The site on this cupin domain-containing protein from Oceanospirillaceae poses a problem of mixed chemistry. Its strands and loops present acidic side chains among prolines, valines and phenylalanines. A binder has to cover the nonpolar patches without stranding the neighboring carboxylates, which are costly to remove from water unless they find a polar partner.

Target sequence: MTTVLRLTETPATDLVPADGASAGNPMEGVSELFESDQHSAFAGSWYCSQGQITVEDYPFDEVCFITEGKVGITDLDSGVEEIFTAGQAFICRKGTNLLWTVYEDTRKYYVGMPAK

Starting binder sequence: SAYDLLRQAREILRRLRESSTFDEIEELYEKFKEVQDRFYALTGLEMNEEDARAKARVDRFAADPDFDAPTLKFFARRLFRHDIFRSYEALERR

A model of the two together, with the target as the first chain:
């Protein structure tokens, strides 16, 4: 393996309703650009329009790097929200119950790390 | 009808939300593929190229039980949502 792989932003076209949408009509796009044979990890880019998305029993650990917009991540068990904007990053932990509040059109790069 | 097949696909997506084991999710994914094949055979429409690539990826996940059930479920649901939505729009344009 001798190649640097570029992560490119997903276009804000051909969007679909976000999975887990719980308020508004958030529309999402995803470009999954890398999958690691060695670590069962994957990486890509995401776009989502304004709205709320509920994710129960988060499927994997996910590192999120916000490149544009504003998103709040609320831990539904505690009710505590943390807000992230461009240049900021966070981790969503597997098994948690989270509310994503997409305050405006938001973009991120991500790395997902499933079990095994 | 084509709309009946899309309703069947939506029901599979709904069942996936409640599924918890790799085998349950794999079985629902196989059923979804049959509905997709029937839809495209009936309508003459083709699967979107992005969704076709995602399908090939989910096929690889489903063939490897070392991926855990939540991960297979997540990617299968992503594929189903994209395919159903685009198929409905394509049908409406006819």
């Amino acid at each position: 393996m001798t190649t640097v792989l570029r992560l490119t932003e997903t276009p804000a076209t051909d969007l679909v309703p976000a999975d887990g949408a719980s308020a508004g009509n958030p529309m999402e796009g995803v470009s999954e650009l890398f999958e690691s044979d060695q670590h069962s990890a994957f990486a890509g880019s995401w776009y989502c329009s304004q709205g709320q998305i509920t994710v129960e029993d988060y499927p994997f650990d996910e590192v999120c790097f916000i490149t544009e917009g504003k998103v709040g991540i609320t831990d539904l068990d505690s009710g505590v929200e943390e807000i992230f904007t461009a240049g900021q990053a966070f981790i969503c932990r597997k098994g948690t119950n989270l509310l994503w509040t997409v305050y405006e059109d938001t973009r991120k790069y991500y790395v997902g790390m499933p079990a095994k | 009808s084509a709309y009946d097949l899309l309703r069947q696909a939506r029901e599979i997506l709904r069942r996936l939300r409640e599924s918890s084991t790799f085998d349950e999710i794999e079985e629902l994914y196989e059923k979804f593929k049959e509905v997709q094949d029937r839809f495209y055979a009936l309508t003459g429409l083709e699967m979107n190229e992005e969704d076709a690539r995602a399908k090939a990826r989910v096929d690889r996940f489903a063939a490897d039980p070392d991926f855990d059930a939540p991960t297979l479920k997540f990617f299968a649901r992503r594929l189903f949502r994209h395919d159903i939505f685009r198929s409905y729009e394509a049908l409406e344009r006819r």

The starting design, a minibinder of 94 residues, meets the site with helix 3, helix 4 and the loop between them. All structures and binding outcomes here are computed predictions, not measurements. Every edit is made in the binder, and each design is built on and compared with the current lead, initially the starting design.

## Design 1: Arg78Asn

Arg78Asn, in helix 4, is predicted to diminish binding sharply. In the current lead, the arginine lies against target Val30 and forms a salt bridge with target Glu32. The variant yields no reliable model of the complex. Asparagine is short and neutral, so it probably supplies neither the reach nor the charge for this role. The edit is dropped.

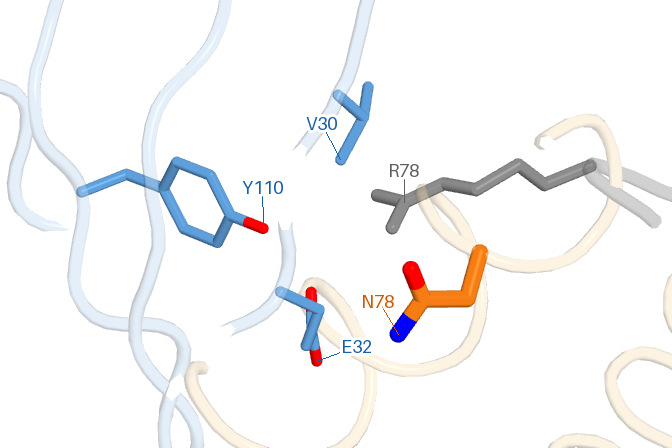
Arg78Asn, laid onto the earlier design's pose near target Val30, Glu32 and Tyr110, with the old side chain gray, the new one orange and target residues blue. The close-ups each come from a single predicted structure, whose polar contacts are dashed; the text goes by what most predictions agree on, which may be fewer bonds.

## Design 2: Phe67Leu and Phe85Trp

With Phe67Leu in the connecting loop and Phe85Trp in helix 4, the binder is predicted to bind far worse. Phe67 normally touches target Pro114, while Phe85 covers target Val16 and Pro17. Aromatic faces pair well with proline rings, and shrinking one side chain or enlarging the other could spoil that fit. With both changed and no dependable bound structure, the cause cannot be assigned. Neither edit is kept.

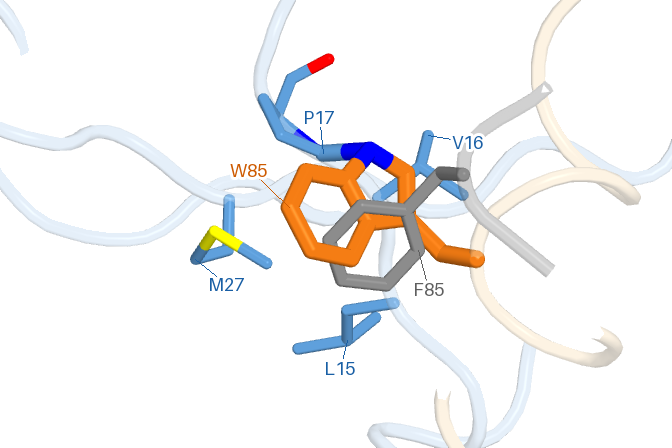
Phe85Trp near target Leu15, Val16, Pro17 and Met27.

## Design 3: His82Ser

For His82Ser, in helix 4, the predicted effect is strongly negative. The histidine ring rests against target Val16, whereas the serine variant cannot be placed on the target with any certainty. A small hydroxyl side chain would likely leave the valine poorly covered. His82 stays.

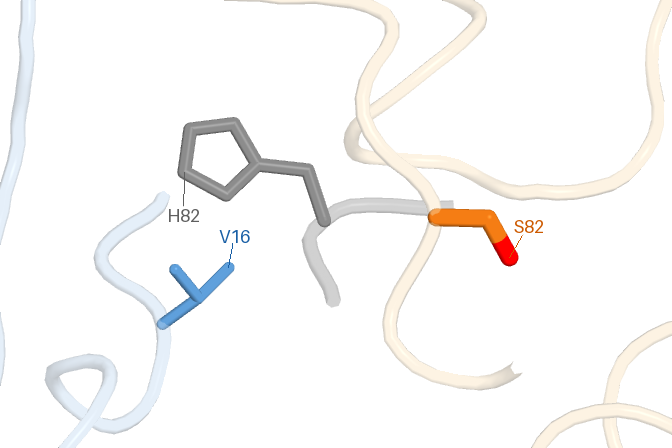
His82Ser, laid onto the earlier design's pose beside target Val16.

## Design 4: Phe75Tyr

Phe75Tyr, also in helix 4, is expected to reduce affinity greatly. Phe75 sits against target Glu32 and Phe42. Tyrosine adds only a hydroxyl, yet no convincing complex emerges, which suggests that the ring tip has little spare room or that a polar group is poorly accommodated there. The current lead is unchanged.

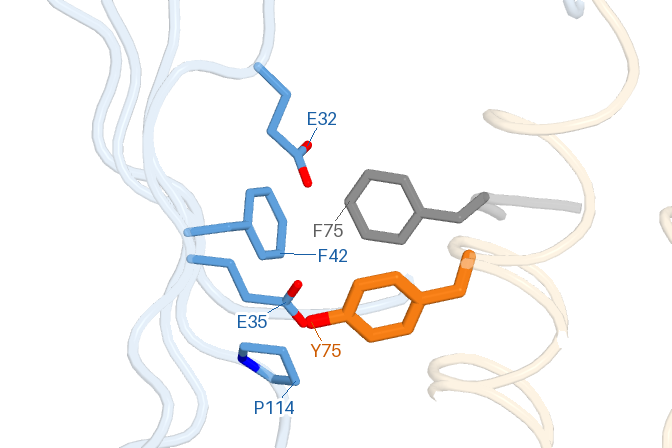
Phe75Tyr among target Glu32, Glu35, Phe42 and Pro114.

## Design 5: Arg86Lys

The helix 4 edit Arg86Lys is predicted to bind much worse. Arg86 donates a hydrogen bond to the backbone of target Asp14; the lysine variant's binding mode is unresolved. Since the charge is preserved, the longer reach and hydrogen-bonding geometry of the guanidinium group may be what matters. Arginine is retained.

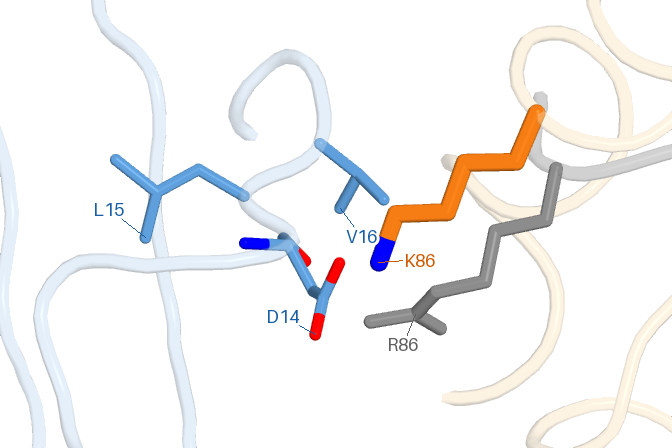
Arg86Lys, laid onto the earlier design's pose near target Asp14, Leu15 and Val16.

## Design 6: Asn48Thr

Asn48Thr, in the loop before helix 3, is predicted to boost binding substantially. Neither residue makes a persistent contact with the target. Elsewhere, binder Arg17 gains a salt bridge with target Asp19, binder Thr71 reaches target Phe60, and binder His82 hydrogen-bonds to target Glu28. Threonine might settle the start of helix 3 and so adjust how the binder sits, but the contacts do not establish a mechanism. This design becomes the current lead.

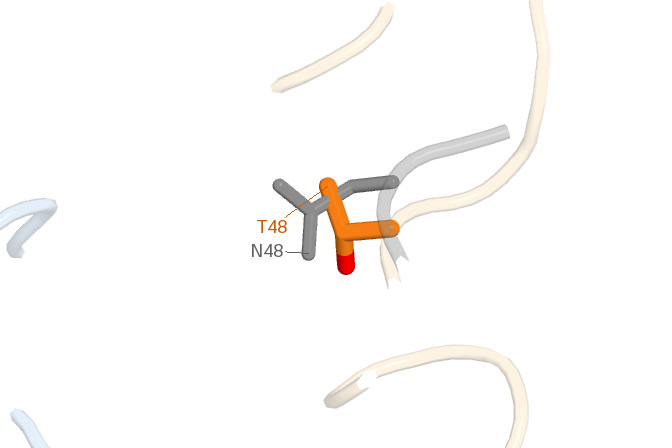
Asn48Thr, with no target residue close enough to be drawn.

## Design 7: Thr71Gln

The predicted effect of Thr71Gln, early in helix 4, is negative and large. Threonine nestles against target Phe60 and Pro114. Glutamine keeps Pro114, trades Phe60 for Pro59 and hydrogen-bonds to the backbone of target Ala115. Binder Asp66 and Phe75 gain contacts with target Lys116 and Phe60, respectively, but binder Phe61 loses target Glu35, Asp68 loses Ala115, and Phe75 loses Glu32. The longer side chain seems to buy its hydrogen bond by unsettling its neighbors, and it is not adopted.

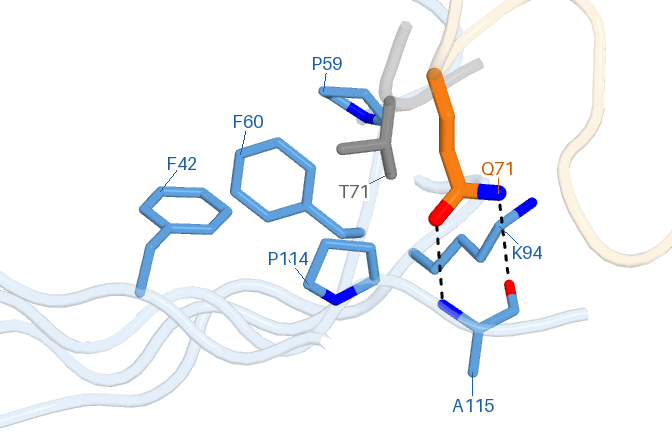
Thr71Gln near target Pro59, Phe60, Pro114 and Ala115.

## Design 8: Arg81Gly

Arg81Gly, in helix 4, is expected to reduce affinity severely. Arg81 forms salt bridges with target Asp19 and Glu28 and a hydrogen bond to the backbone of target Pro17. The variant gives no trustworthy docked structure. Glycine can make none of these side-chain interactions and may also loosen the helix. The edit is discarded.

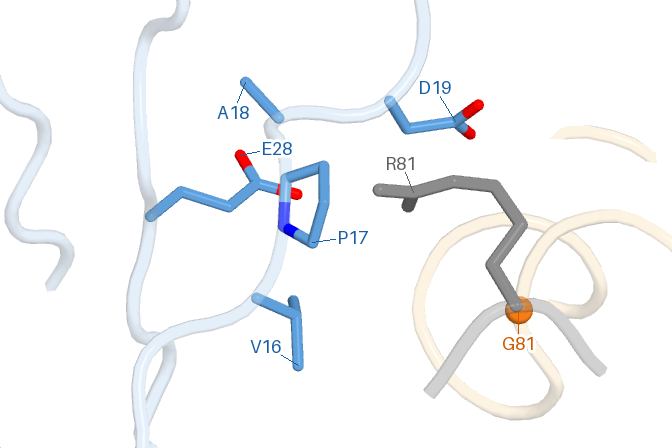
Arg81Gly near target Pro17, Asp19 and Glu28.

## Design 9: Phe74Leu and Arg78Trp

Together, the helix 4 edits Phe74Leu and Arg78Trp are predicted to diminish binding markedly. In the current lead, Phe74 covers target Pro59 and Phe60, and Arg78 engages target Val30 and Glu32. The variant's placement is too uncertain to read new contacts. Tryptophan, like asparagine earlier, removes the charge facing Glu32, but the smaller leucine may share responsibility. Both edits are set aside.

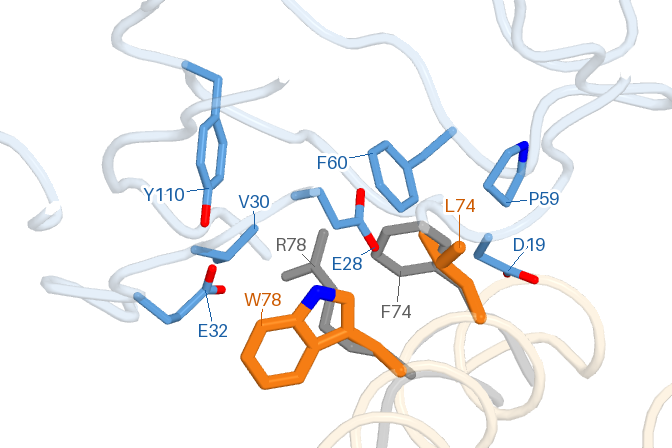
Phe74Leu and Arg78Trp near target Val30, Glu32, Pro59, Phe60 and Tyr110.

## Design 10: Phe74Leu and Arg77Met

Pairing Phe74Leu with Arg77Met, again in helix 4, gives a design predicted to bind far worse. Leucine still touches target Phe60 but no longer Pro59, and methionine only grazes target Asp19, where arginine made a salt bridge. Binder Arg57 gains a hydrogen bond to the backbone of target Glu32, while binder Asp68 loses target Ala115. Reduced nonpolar coverage and the missing ion pair are both plausible causes, and neither is isolated. The current lead stands.

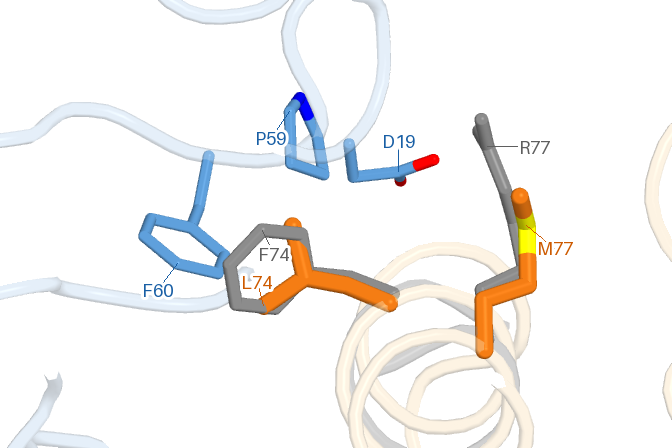
Phe74Leu and Arg77Met near target Asp19, Pro59 and Phe60.

## Design 11: Asp68Tyr

For Asp68Tyr, in the connecting loop, the predicted effect is heavily negative. Asp68 pairs with target Lys94 and touches target Ala115; with tyrosine, no credible bound arrangement is found. The loss of charge, the added bulk or an altered loop shape could each contribute. Aspartate remains.

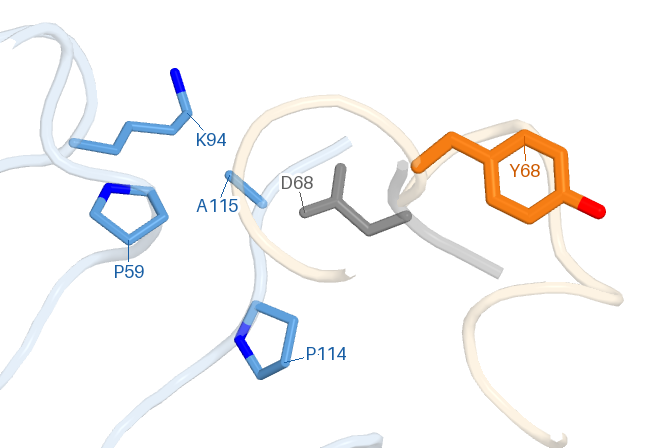
Asp68Tyr near target Pro59, Lys94, Pro114 and Ala115.

## Design 12: Phe75Asp

Phe75Asp is expected to reduce affinity by a wide margin. It removes the helix 4 ring that contacts target Glu32 and Phe42, and the complex is no longer reliably modelled. A carboxylate would probably repel the glutamate and cover the phenylalanine poorly. Taken with the tyrosine result, this points to a need for a nonpolar side chain of closely matched size, and Phe75 is kept.

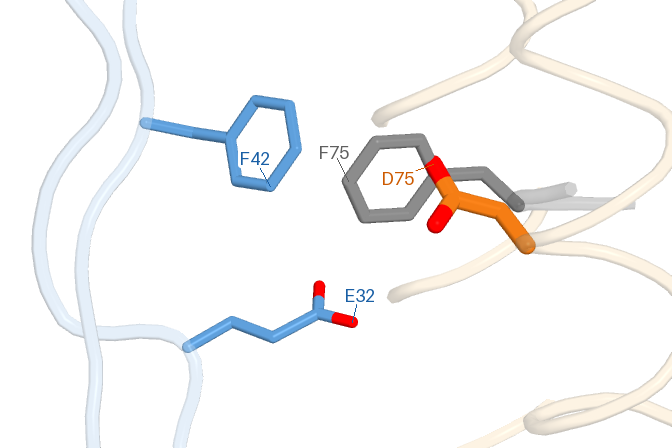
Phe75Asp, laid onto the earlier design's pose beside target Glu32 and Phe42.

## Design 13: Thr71Trp and Arg78Trp

The helix 4 combination of Thr71Trp and Arg78Trp is predicted to bind much worse. Bulky indoles replace a compact side chain next to target Phe60 and Pro114 and a cationic one next to target Val30 and Glu32, leaving no well-defined complex. Crowding at 71 and lost charge at 78 both agree with earlier designs, though their shares cannot be separated. Neither edit goes forward.

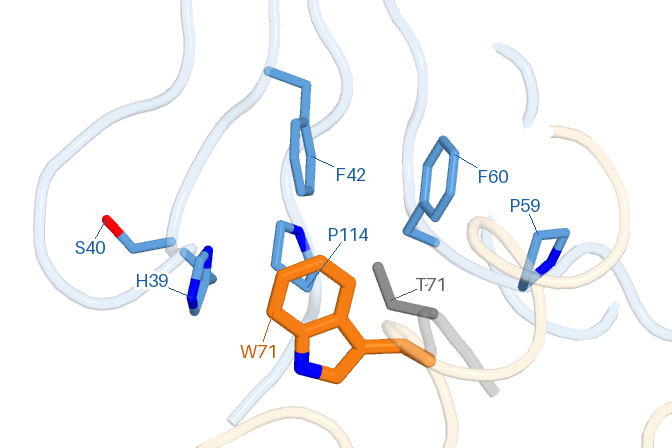
Thr71Trp near target Phe42, Pro59, Phe60 and Pro114.

## Design 14: Arg57Gln and Phe85Leu

Arg57Gln in helix 3, with Phe85Leu in helix 4, is predicted to diminish binding. Glutamine turns the salt bridge with target Glu32 into a hydrogen bond and touches target Glu35. Leucine keeps target Val16 but loses Pro17. Nearby, binder His82 and Arg86 lose their hydrogen bonds to target Glu28 and the Asp14 backbone, respectively. This end of helix 4 appears to sit less snugly, although either edit could be responsible. The current lead is retained.

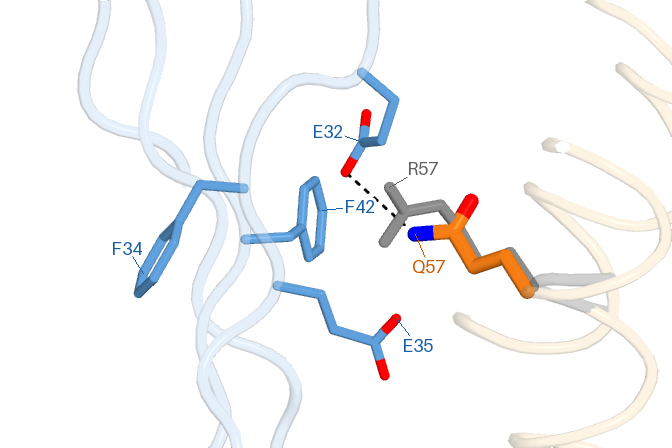
Arg57Gln near target Glu32, Phe34, Glu35 and Phe42.

## Design 15: Arg57Phe

Arg57Phe, in helix 3, is expected to enhance affinity. The salt bridge with target Glu32 disappears, and the ring instead lies along the target strand, touching Glu32, Leu33, Phe34 and Glu35. Binder His82 makes additional contact with target Glu28, while binder Arg17 loses its salt bridge with target Asp19 and binder Pro70 leaves target Pro59. Broad coverage of the strand apparently outweighs the ion pair, so charge at 57 seems dispensable. This is the new current lead.

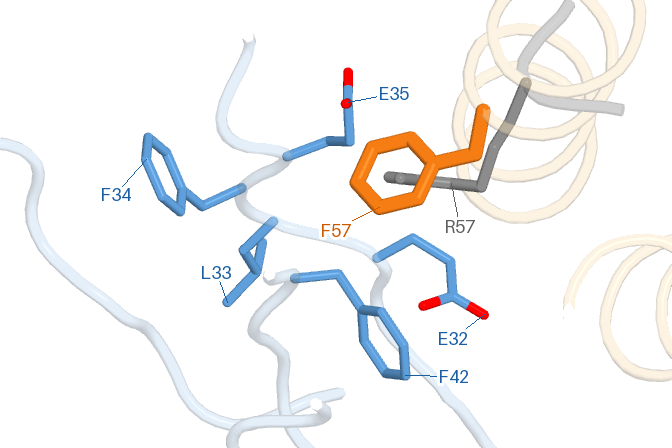
Arg57Phe beside target Glu32, Leu33, Phe34, Glu35 and Phe42.

## Design 16: Thr71Gln with Phe57 in place

On this background, Thr71Gln is predicted to bind far worse. Glutamine again exchanges target Phe60 for Pro59, keeps Pro114 and hydrogen-bonds to the Ala115 backbone. Binder Phe57 shifts from target Phe34 to Phe42, and binder Phe61 gains target Pro114. Binder Asp68 forms a salt bridge with target Lys94 but loses Ala115, and binder Phe75 again loses target Glu32. The repeated pattern suggests that a compact residue fits best, and Thr71 stays.

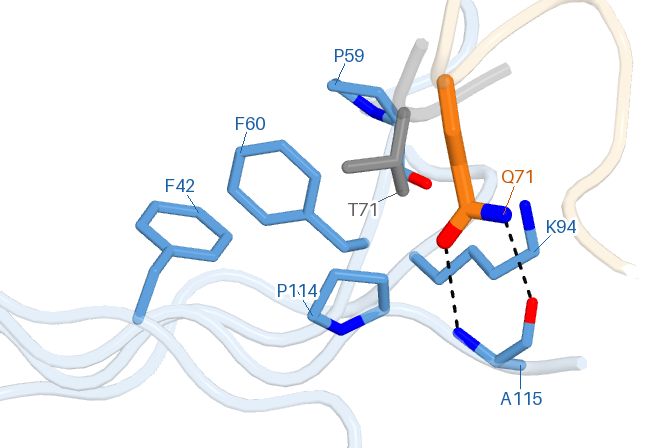
Thr71Gln near target Phe42, Pro59, Phe60, Pro114 and Ala115.

## Design 17: Ala90Arg

The predicted effect of Ala90Arg, late in helix 4, is essentially neutral. Neither side chain holds a lasting contact with the target, though binder Arg53 now touches target Leu33. Positive charge without a partner seems to offer little, even against an acidic site. The edit is not carried forward.

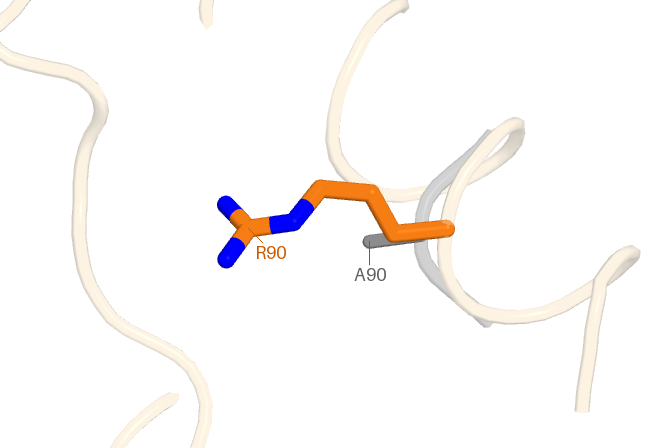
Ala90Arg, with no target residue close enough to be drawn.

## Design 18: Glu50Arg and Glu89Arg

Glu50Arg in helix 3 and Glu89Arg in helix 4 are together predicted to boost binding. Glu50 hydrogen-bonded to target Ser31; Arg50 instead rests against target Pro11 and hydrogen-bonds to Thr10 and the backbones of Pro11 and Thr13. Glu89 had no stable partner, whereas Arg89 forms a salt bridge with target Asp14 and a hydrogen bond to the Leu15 backbone. Binder Arg86 also gains a salt bridge with Asp14. The long cationic side chains appear well suited to this acidic loop and its backbone carbonyls, although their separate contributions are unknown. Both edits are kept.

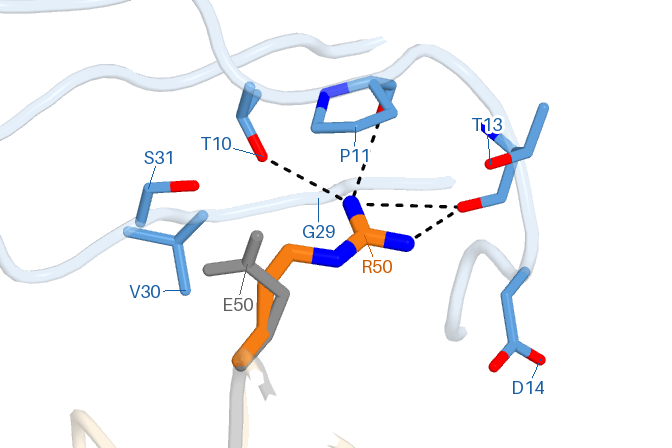
Glu50Arg near target Thr10, Pro11, Thr13, Asp14 and Ser31.

## The final design and the target's preferences

Design 18 is the best overall. It carries Asn48Thr, Glu50Arg, Arg57Phe and Glu89Arg, has a confidently modelled interface, and is predicted to bind far better than the starting design.

Final binder sequence: SAYDLLRQAREILRRLRESSTFDEIEELYEKFKEVQDRFYALTGLEMTERDARAKAFVDRFAADPDFDAPTLKFFARRLFRHDIFRSYRALERR

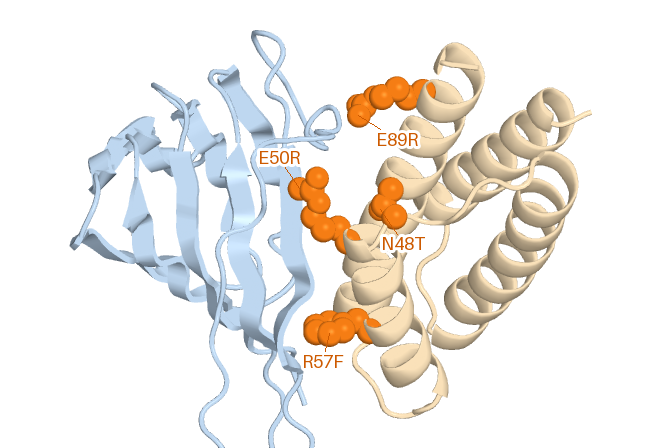
The whole final complex, with the target pale blue, the binder pale orange and the side chains that differ from the start as orange spheres.

The predictions favor arginines placed where they can reach specific partners. On helix 4, Arg78 engages target Glu32 and Tyr110, Arg77 and Arg81 meet target Asp19, and Arg86 and Arg89 meet target Asp14. On helix 3, Arg50 contacts the target loop from Thr10 to Thr13, and Arg60, which is never edited, pairs with target Glu35. Support is most direct at 78, 81 and 86, each tested alone.

Among these charges, the models favor rings that cover the target's surface: Phe57 along the strand from Glu32 to Glu35, Phe75 against Glu32 and Phe42, and His82 against Val16 and Glu28. Binder Phe67, Phe74 and Phe85 lie against target Pro114, Pro59 and Pro17, respectively, but their evidence comes only from paired edits. Compact Thr71 and Asp68 are preferred near target Pro114 and Ala115, as is Thr48 away from the interface.

The predictions argue against shortening the arginines at 78, 81 and 86, even to lysine at 86, and against polar groups at 75, serine at 82 or larger side chains at 68 and 71. They give no reason to add charge where it finds no partner.